# Shaping a minibinder to a mixed surface on a histidine kinase

A protein surface that mixes hydrophobic side chains with carboxylates poses a double problem. A binder must cover the nonpolar groups closely enough to exclude water, while leaving the charged groups either solvated or paired with polar partners. The site considered here was such a surface, on a histidine kinase from Spirochaetota, and the binder was a helical miniprotein of 76 residues. Nothing described here was measured: the structures and the effects on binding were all predicted by computation.

Target sequence, possibly a single domain of the kinase: MINGKPLILAVDDEESIRDLIKYTFEPHDFEIVTAENGKSAITILEHNPVDVIITDLLMPSMTGLALIREMKKRKSSIPIIIITAYGNTEMVKEIIAEGVFRLIEKPLDFDILIPIVNEAIEYKKDQENK

Starting binder sequence: PSSREAFVRLLEMLRGYETISSDAIIRFVEENARLFDGHLVKILRIYGENKRERPGDEVLVALIERAIRIIEEANQ

Computed backbone of the complex, before any changes:
Amino acid sequence: MINGKPLILAVDDEESIRDLIKYTFEPHDFEIVTAENGKSAITILEHNPVDVIITDLLMPSMTGLALIREMKKRKSSIPIIIITAYGNTEMVKEIIAEGVFRLIEKPLDFDILIPIVNEAIEYKKDQENK
Amino acid sequence: PSSREAFVRLLEMLRGYETISSDAIIRFVEENARLFDGHLVKILRIYGENKRERPGDEVLVALIERAIRIIEEANQ
């Protein structure tokens, strides 16, 4: 939470996709921060109270799968939403085994993504309220 | 409006295209075309490409493509 709003971290190696997410989410009641790879994402997570992570699966330097595993090693409860291109069946199986909050196939559809982000925010609130 | 504000509004209008008239969207684009640089056009192309892969979005895709043409013509 930042400024009374959920803080969403969007991780994607393509600037235009990061900006599309930011502009699409701006009218909604979220704060958005972006990272270009998993390494930058970790730095942001270390300094910011992130509520939801949205990450592309395939990125240079640190993959979305590597990011998921790092967050699990750190015992993070932050829900992770994975965006993936269908056709990488082995990696999809690994993602399911890692237990992410949601896996979404490309092409990116914000009419689907935005409600899932709201579900993830509510999930995190429920975990914090034990 | 700023380039950012105009672009956010355009995305909102495009998401609501079924209830907002195509004419209203195109007029907004015409009025604000010079605010949209090549980076914003690239973002709009990505949005259109994402929608092209879905059944039932053909009207929206055509609208996005028309908007891009108007923006590019205005900035030549």
């Amino acid at each position: 939470m930042i400024n009374g709003k959920p803080l969403i971290l969007a991780v994607d190696d393509e600037e235009s996709i990061r900006d599309l997410i930011k502009y699409t989410f701006e009218p909604h009641d979220f704060e958005i921060v972006t990272a270009e790879n998993g390494k930058s994402a970790i730095t942001i997570l270390e300094h910011n109270p992130v509520d939801v992570i949205i990450t592309d699966l395939l990125m240079p330097s640190m993959t979305g799968l590597a990011l998921i595993r790092e967050m699990k090693k750190r015992k993070s409860s932050i829900p992770i939403i994975i965006i993936t291109a269908y056709g990488n069946t082995e990696m999809v199986k690994e993602i399911i085994a890692e237990g992410v909050f949601r896996l979404i196939e490309k092409p990116l559809d914000f009419d689907i993504l935005i409600p899932i982000v709201n579900e993830a925010i509510e999930y995190k609130k429920d975990q914090e309220n034990k | 409006p700023s380039s950012r504000e105009a672009f956010v509004r355009l995305l909102e209008m495009l998401r609501g295209y079924e209830t907002i008239s195509s004419d209203a969207i195109i007029r907004f684009v015409e009025e604000n075309a010079r605010l949209f640089d090549g980076h914003l056009v690239k973002i709009l192309r990505i949005y259109g490409e994402n929608k092209r892969e879905r059944p039932g979005d053909e009207v929206l895709v055509a609208l996005i493509e028309r908007a891009i043409r108007i923006i590019e013509e205005a900035n030549q």

The binder faced the site mainly with its first and third helices. On the target, one helical stretch presented Ser16, Asp19, Leu20, Tyr23 and Glu26, followed by a loop bearing Pro27 and His28. A second segment, from Pro107 to Asp111, included the acidic pair Asp109 and Asp111. Each candidate was made from, and compared with, the best design up to that point, called the baseline. All substitutions were in the binder.

## 1. Glu12Tyr

Glu12, in the binder's first helix, lay against the target's Pro27. Placed in the baseline, Glu12Tyr shifted predicted binding unfavorably. The complex could not be modelled reliably, so the tyrosine's contacts were unknown. Aromatic rings often stack well on proline, but this one may have been too large for the space available. The starting design remained the baseline.

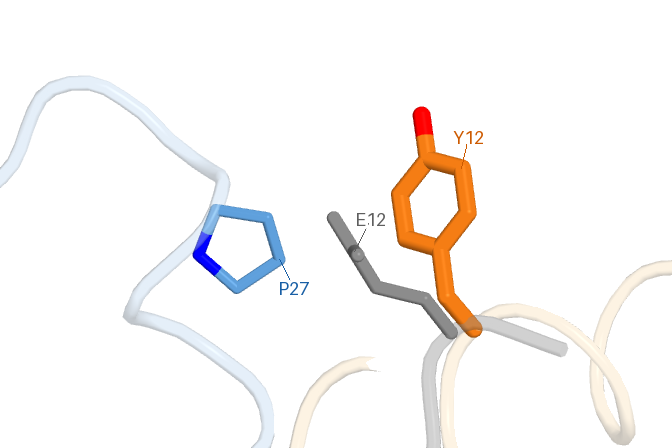
Glu12Tyr beside the target's Pro27, with the old side chain in gray, the new one in orange and target residues in blue. Only one of the repeated predictions is pictured each time, with dashes for its possible hydrogen bonds; the text goes by what most predictions agree on, which may be fewer bonds.

## 2. His39Arg

His39, in the binder's third helix, touched the target's Glu15 and formed a hydrogen bond with its Asp19. The change to arginine decreased the computed affinity and left the binding geometry uncertain, so it was not kept. Although a positive charge would seem to suit two acidic neighbors, the long, flexible arginine may have been unable to place a donor where the compact imidazole had.

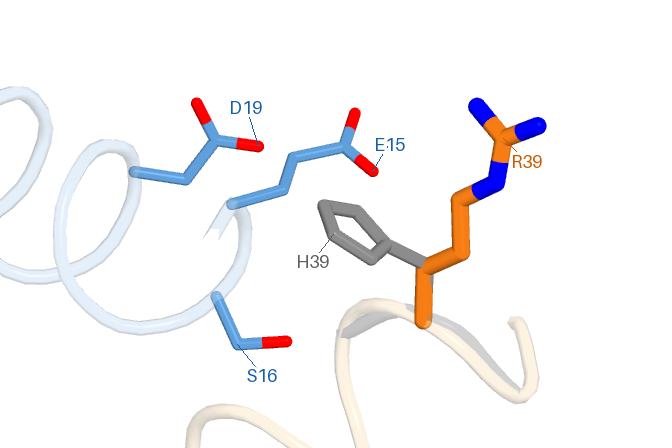
His39Arg, superimposed on the earlier design's pose, with the target's Glu15, Ser16 and Asp19.

## 3. Ile46Met

Ile46, further along the third helix, rested on the target's Ser16 and Ile17. With methionine in its place, modelled binding deteriorated relative to the baseline. No dependable arrangement of the two proteins emerged. Both residues are hydrophobic, which suggested that the shape or rigidity of the branched isoleucine mattered. Ile46 was retained.

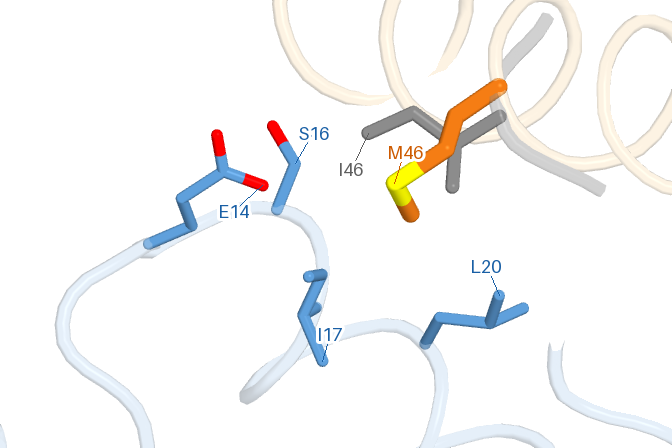
Ile46Met with the target's Glu14, Ser16, Ile17 and Leu20.

## 4. Glu53Lys

Glu53, at the end of the third helix, contacted the target's Pro107. Carrying Glu53Lys, the binder was predicted to bind about as well as the baseline. Lysine touched the same proline. Since reversing the charge made little difference, the contact probably relied on the methylene groups that both side chains possess. The baseline stayed as it was.

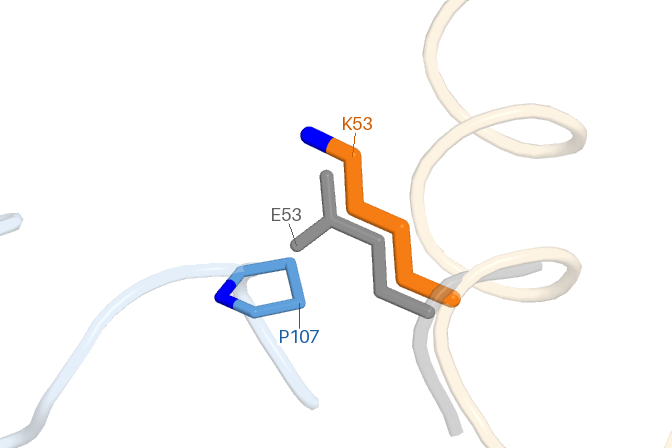
Glu53Lys next to the target's Pro107.

## 5. Asn50Leu

Asn50, about a turn earlier in the same helix, also lay against the target's Pro107. Introducing Asn50Leu moved predicted binding in the unfavorable direction. The position of the binder became doubtful, and the substitution was dropped. A proline neighbor might appear to invite a hydrophobic partner, but the somewhat bulkier leucine may have crowded the target's loop.

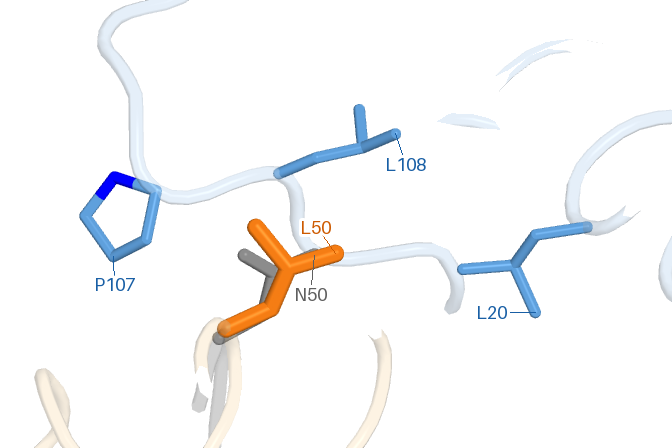
Asn50Leu with the target's Leu20, Pro107 and Leu108.

## 6. Arg4Gln

Arg4, near the start of the first helix, lay along the target's Tyr23 and formed a salt bridge with its Glu26. Within the binder, the Arg4Gln change lowered the expected affinity. There was no trustworthy model of the new contacts. Glutamine is shorter and neutral, so it presumably surrendered the ion pair along with some coverage of the aromatic ring. It was not carried forward.

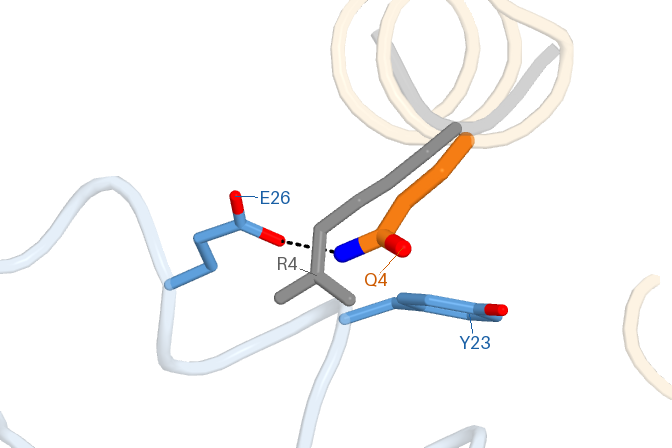
Arg4Gln with the target's Tyr23 and Glu26.

## 7. Arg4Lys

This candidate kept a positive charge at position 4, where arginine had engaged the target's Tyr23 and Glu26. Relative to the baseline, predicted binding deteriorated. Again the complex was poorly defined. Together, the glutamine and lysine results implied that charge alone was insufficient. Arginine's longer reach and flat guanidinium group may have allowed it to serve both target residues at once, and it stayed in place.

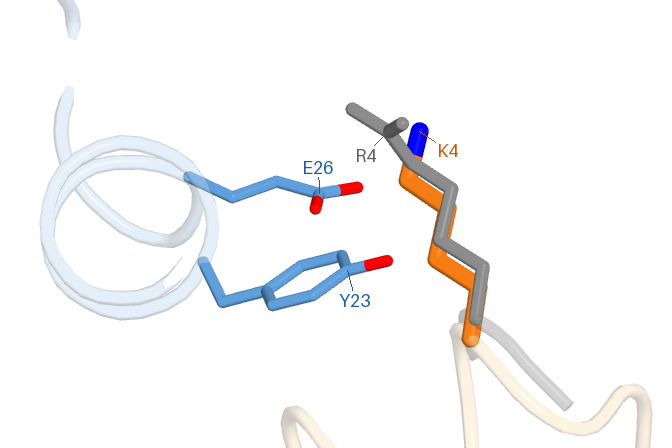
Arg4Lys with the target's Tyr23 and Glu26.

## 8. Ile43Leu

Ile43 sat in the third helix, in contact with the target's Ser16, Leu20 and Tyr23. With Ile43Leu, the binder was predicted to be much stronger than the baseline, and this candidate became the new baseline.

Leu43 touched Ser16, Asp19 and Tyr23, and the surrounding interface rearranged. The binder's Phe7 and Ile46 both reached the target's Leu20, and its Tyr47 gained a hydrogen bond to Asp111. Meanwhile His39 lost contact with Glu15, and Lys42 and Ile46 drew away from Ser16. Leucine has the same volume as isoleucine but branches one carbon further from the backbone, which probably let the helices settle more closely around the target's Leu20.

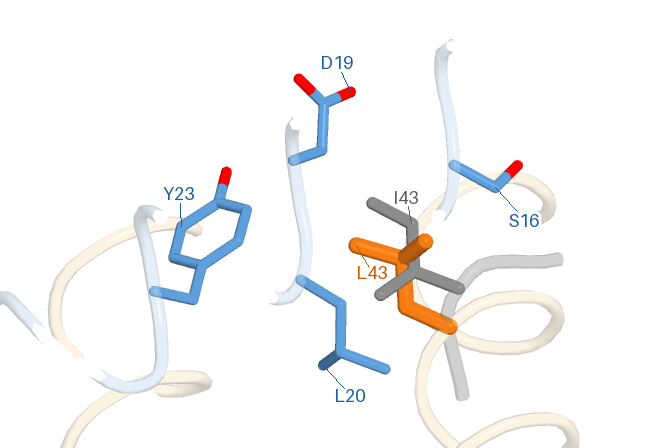
Ile43Leu with the target's Ser16, Asp19, Leu20 and Tyr23.

## 9. Tyr47Val

In the new baseline, Tyr47 of the third helix lay against the target's Asp111 and hydrogen-bonded to it. Tyr47Val shifted modelled binding unfavorably. Valine touched the target's Leu20 but no longer reached Asp111. The hydrophobic contact apparently did not compensate for losing a long side chain with a hydroxyl group suited to the carboxylate. Tyr47 was kept.

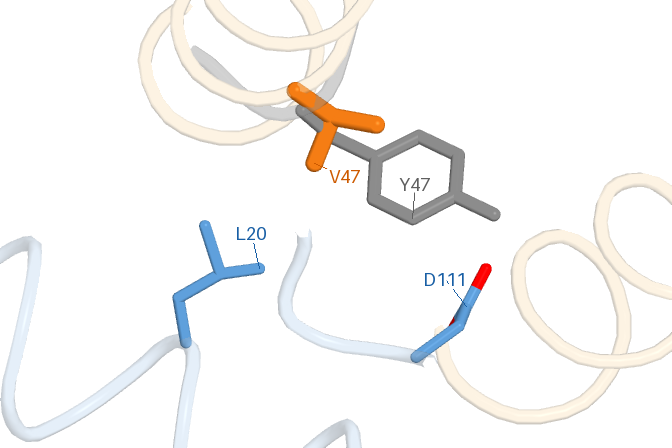
Tyr47Val with the target's Leu20 and Asp111.

## 10. Lys51His

Lys51, in the third helix, formed salt bridges with both Asp109 and Asp111 of the target. Changing it to histidine sharply decreased the predicted affinity. The binder could no longer be placed with any certainty. Histidine is shorter and mostly uncharged at neutral pH, so it probably left the two closely spaced carboxylates without a counterion. The substitution was discarded.

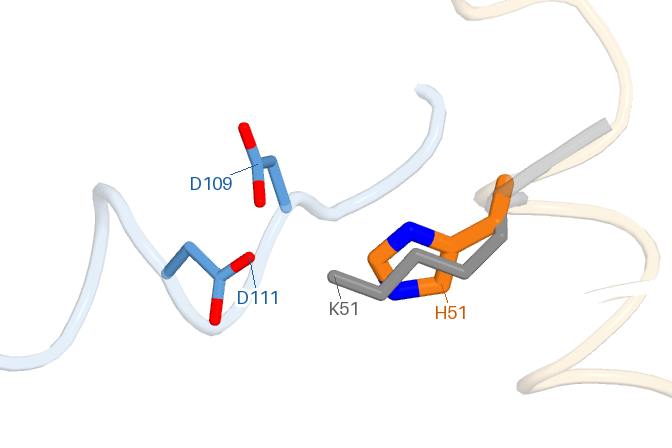
Lys51His with the target's Asp109 and Asp111.

## 11. Lys51Gln

Here the same lysine, paired with the target's Asp109 and Asp111, was exchanged for a flexible amide side chain. Computed binding deteriorated greatly relative to the baseline. This candidate also lacked a reliable bound structure. Glutamine and histidine can both donate hydrogen bonds, so the likely requirement was a full positive charge with enough reach to meet both aspartates. Lys51 remained.

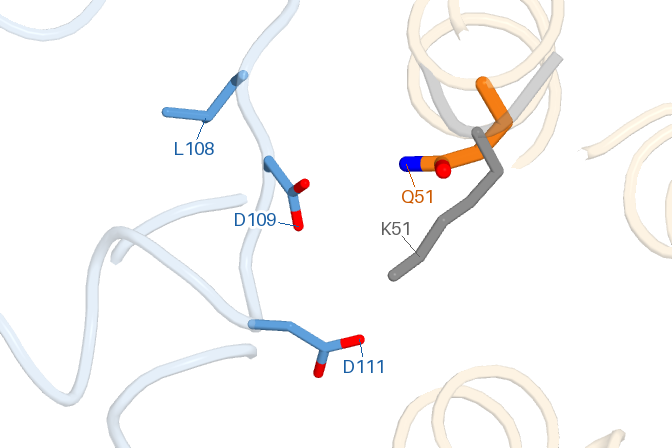
Lys51Gln with the target's Leu108, Asp109 and Asp111.

## 12. Asn50Gly

In the baseline containing Leu43, the binder's Asn50 touched the target's Leu108 and hydrogen-bonded to its backbone. Carrying Asn50Gly, the binder was expected to be far stronger, and it became the baseline.

Glycine only grazed Pro107, Leu108 and Asp109. Elsewhere, the binder's Ile46 reached the target's Phe110, Leu43 met Leu20 and Lys42 regained Ser16, although Arg4 lay less closely against Glu26. Removing the side chain probably let the third helix approach the target more closely, outweighing both the lost hydrogen bond and glycine's low helix propensity. Limited room would also account for the earlier result with leucine at this position.

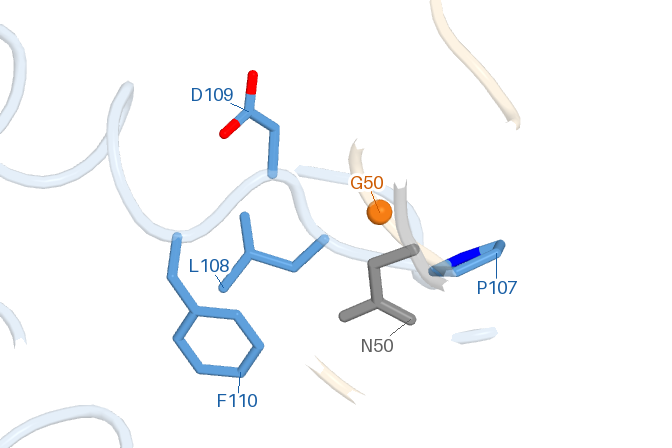
Asn50Gly with the target's Pro107, Leu108, Asp109 and Phe110.

## 13. Leu11Phe

Leu11, in the first helix, contacted the target's Tyr23. Placed in the baseline, Leu11Phe left predicted binding roughly where it had been. The ring touched Leu20 as well as Tyr23, and the binder's Arg15 met the target's Thr24, hydrogen-bonding to its backbone. However, Phe7 lost Leu20, Glu12 lost Pro27 and Arg15 lost its packing against Asp111. The larger residue seemed to redistribute contacts without net benefit, and it was not adopted.

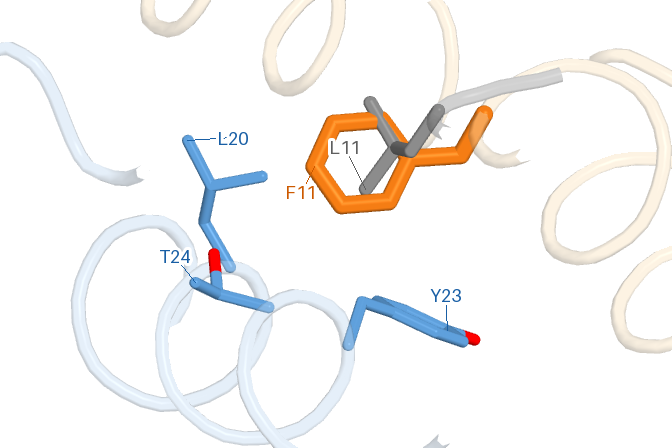
Leu11Phe with the target's Leu20, Tyr23 and Thr24.

## 14. Glu12Val

The binder's Glu12 still lay against the target's Pro27. The Glu12Val change increased the predicted affinity and was taken into the baseline. Valine kept the proline contact, while the binder's Leu40 lost touch with the target's Tyr23. The contacts alone did not explain the gain. A compact nonpolar side chain plausibly suited the proline ring better than either a charged glutamate or the bulky tyrosine tried earlier, and it also removed a negative charge facing an acidic target.

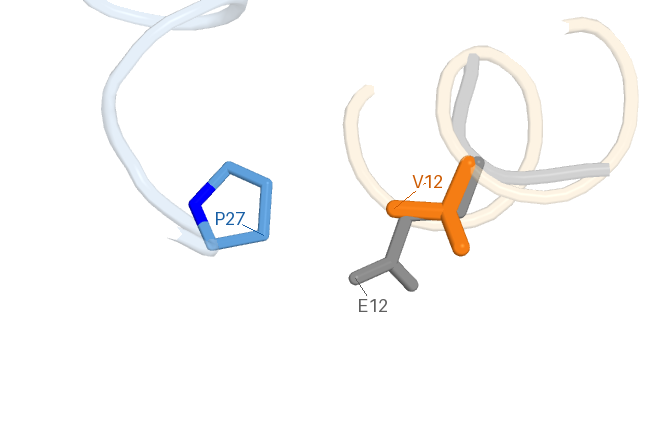
Glu12Val beside the target's Pro27.

## 15. Leu43Gln

The binder's Leu43 was by now surrounded by the target's Ser16, Asp19, Leu20 and Tyr23. With glutamine there, modelled binding deteriorated markedly. No credible bound arrangement was obtained. Burying an amide against Leu20 and Tyr23 probably carried a desolvation cost that the nearby polar groups could not repay. Taken with the isoleucine comparison, this suggested that the position needed both hydrophobicity and a particular shape. Leucine was retained.

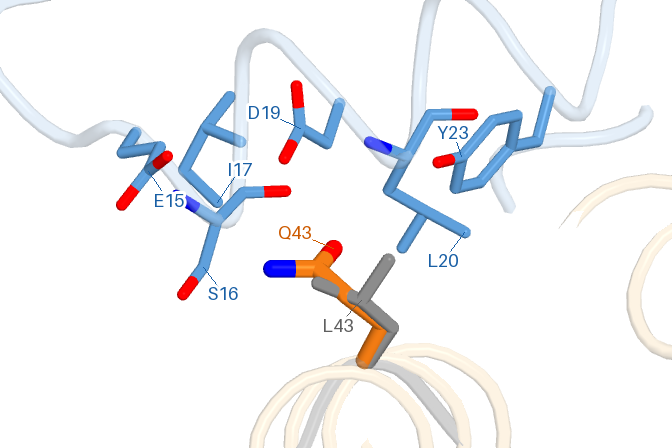
Leu43Gln, superimposed on the earlier design's pose, with target residues including Ser16, Asp19, Leu20 and Tyr23.

## 16. Leu11Phe with Val12 present

Leu11, which contacted the target's Tyr23, was again replaced by phenylalanine, this time in the baseline containing Val12. The resulting binder was predicted to be much weaker than that baseline. Its placement on the target was unresolved, and Leu11 was kept.

The only difference from candidate 13 was the adjacent residue. There, accommodating the ring had cost position 12 its contact with Pro27, and such a shift may have been less tolerable with valine. Although that explanation was tentative, the comparison showed that a substitution's predicted effect could depend on its neighbors.

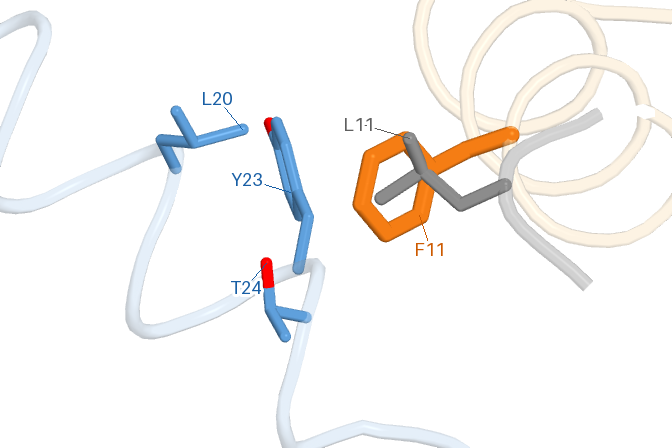
Leu11Phe with the target's Leu20, Tyr23 and Thr24.

## 17. Arg15Val

Arg15, in the first helix, hydrogen-bonded to the target's His28 and lay against its Asp111. Arg15Val left computed binding essentially unchanged. Valine lacked the hydrogen bond and only brushed Asp111. The binder's Leu40 regained the target's Tyr23, while the contacts of His39 with Glu15, Lys42 with Ser16 and Ile46 with Ile17 disappeared. Arg15 thus seemed to contribute little overall, perhaps because its polar interactions competed with water. The baseline was not replaced.

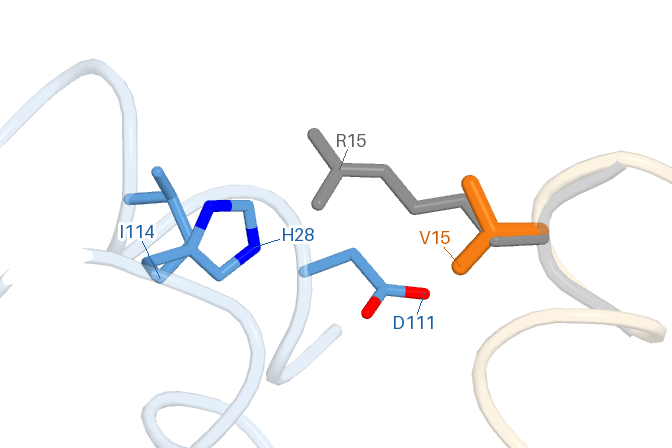
Arg15Val with the target's His28, Asp111 and Ile114.

## The resulting design

The best design was candidate 14, which carried Glu12Val/Ile43Leu/Asn50Gly. It was predicted to bind far better than the starting design, and its interface was modelled with confidence.

Final binder sequence: PSSREAFVRLLVMLRGYETISSDAIIRFVEENARLFDGHLVKLLRIYGEGKRERPGDEVLVALIERAIRIIEEANQ

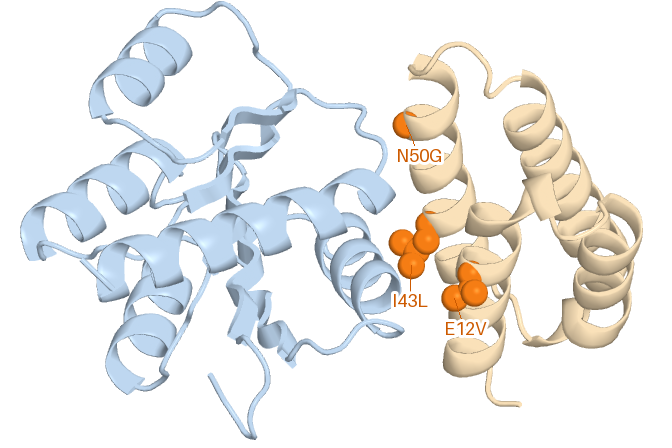
The whole final complex, with the target in pale blue, the binder in pale orange and the side chains that differ from the start as orange spheres.

## What the predictions favored at this site

The predictions favored a closely fitted hydrophobic center over the target's Leu20 and Tyr23. The binder supplied it with leucine at position 43, isoleucine at 46 and leucine at 11, supported by Phe7 and Val8, which were not varied. Glycine at 50, facing the target's Pro107 to Asp109 loop, appeared to permit a close approach, and a small nonpolar residue at 12 suited Pro27.

Around this center, the target's carboxylates called for specific partners on the binder: lysine at 51 for Asp109 and Asp111, tyrosine at 47 for Asp111, arginine at 4 for Glu26 and histidine at 39 for Asp19. Arg54 also paired with Asp109, while the binder's Asp57 lay near that same negative charge, but neither was tested. Positions 15 and 53 tolerated the substitutions tried.

The predictions argued most strongly against removing the charge at 51, placing a polar residue at 43 and combining Phe11 with Val12. They also disfavored added bulk at 12 or 50, and warned against assuming that a similar side chain would serve equally well, as with lysine at 4 or methionine at 46.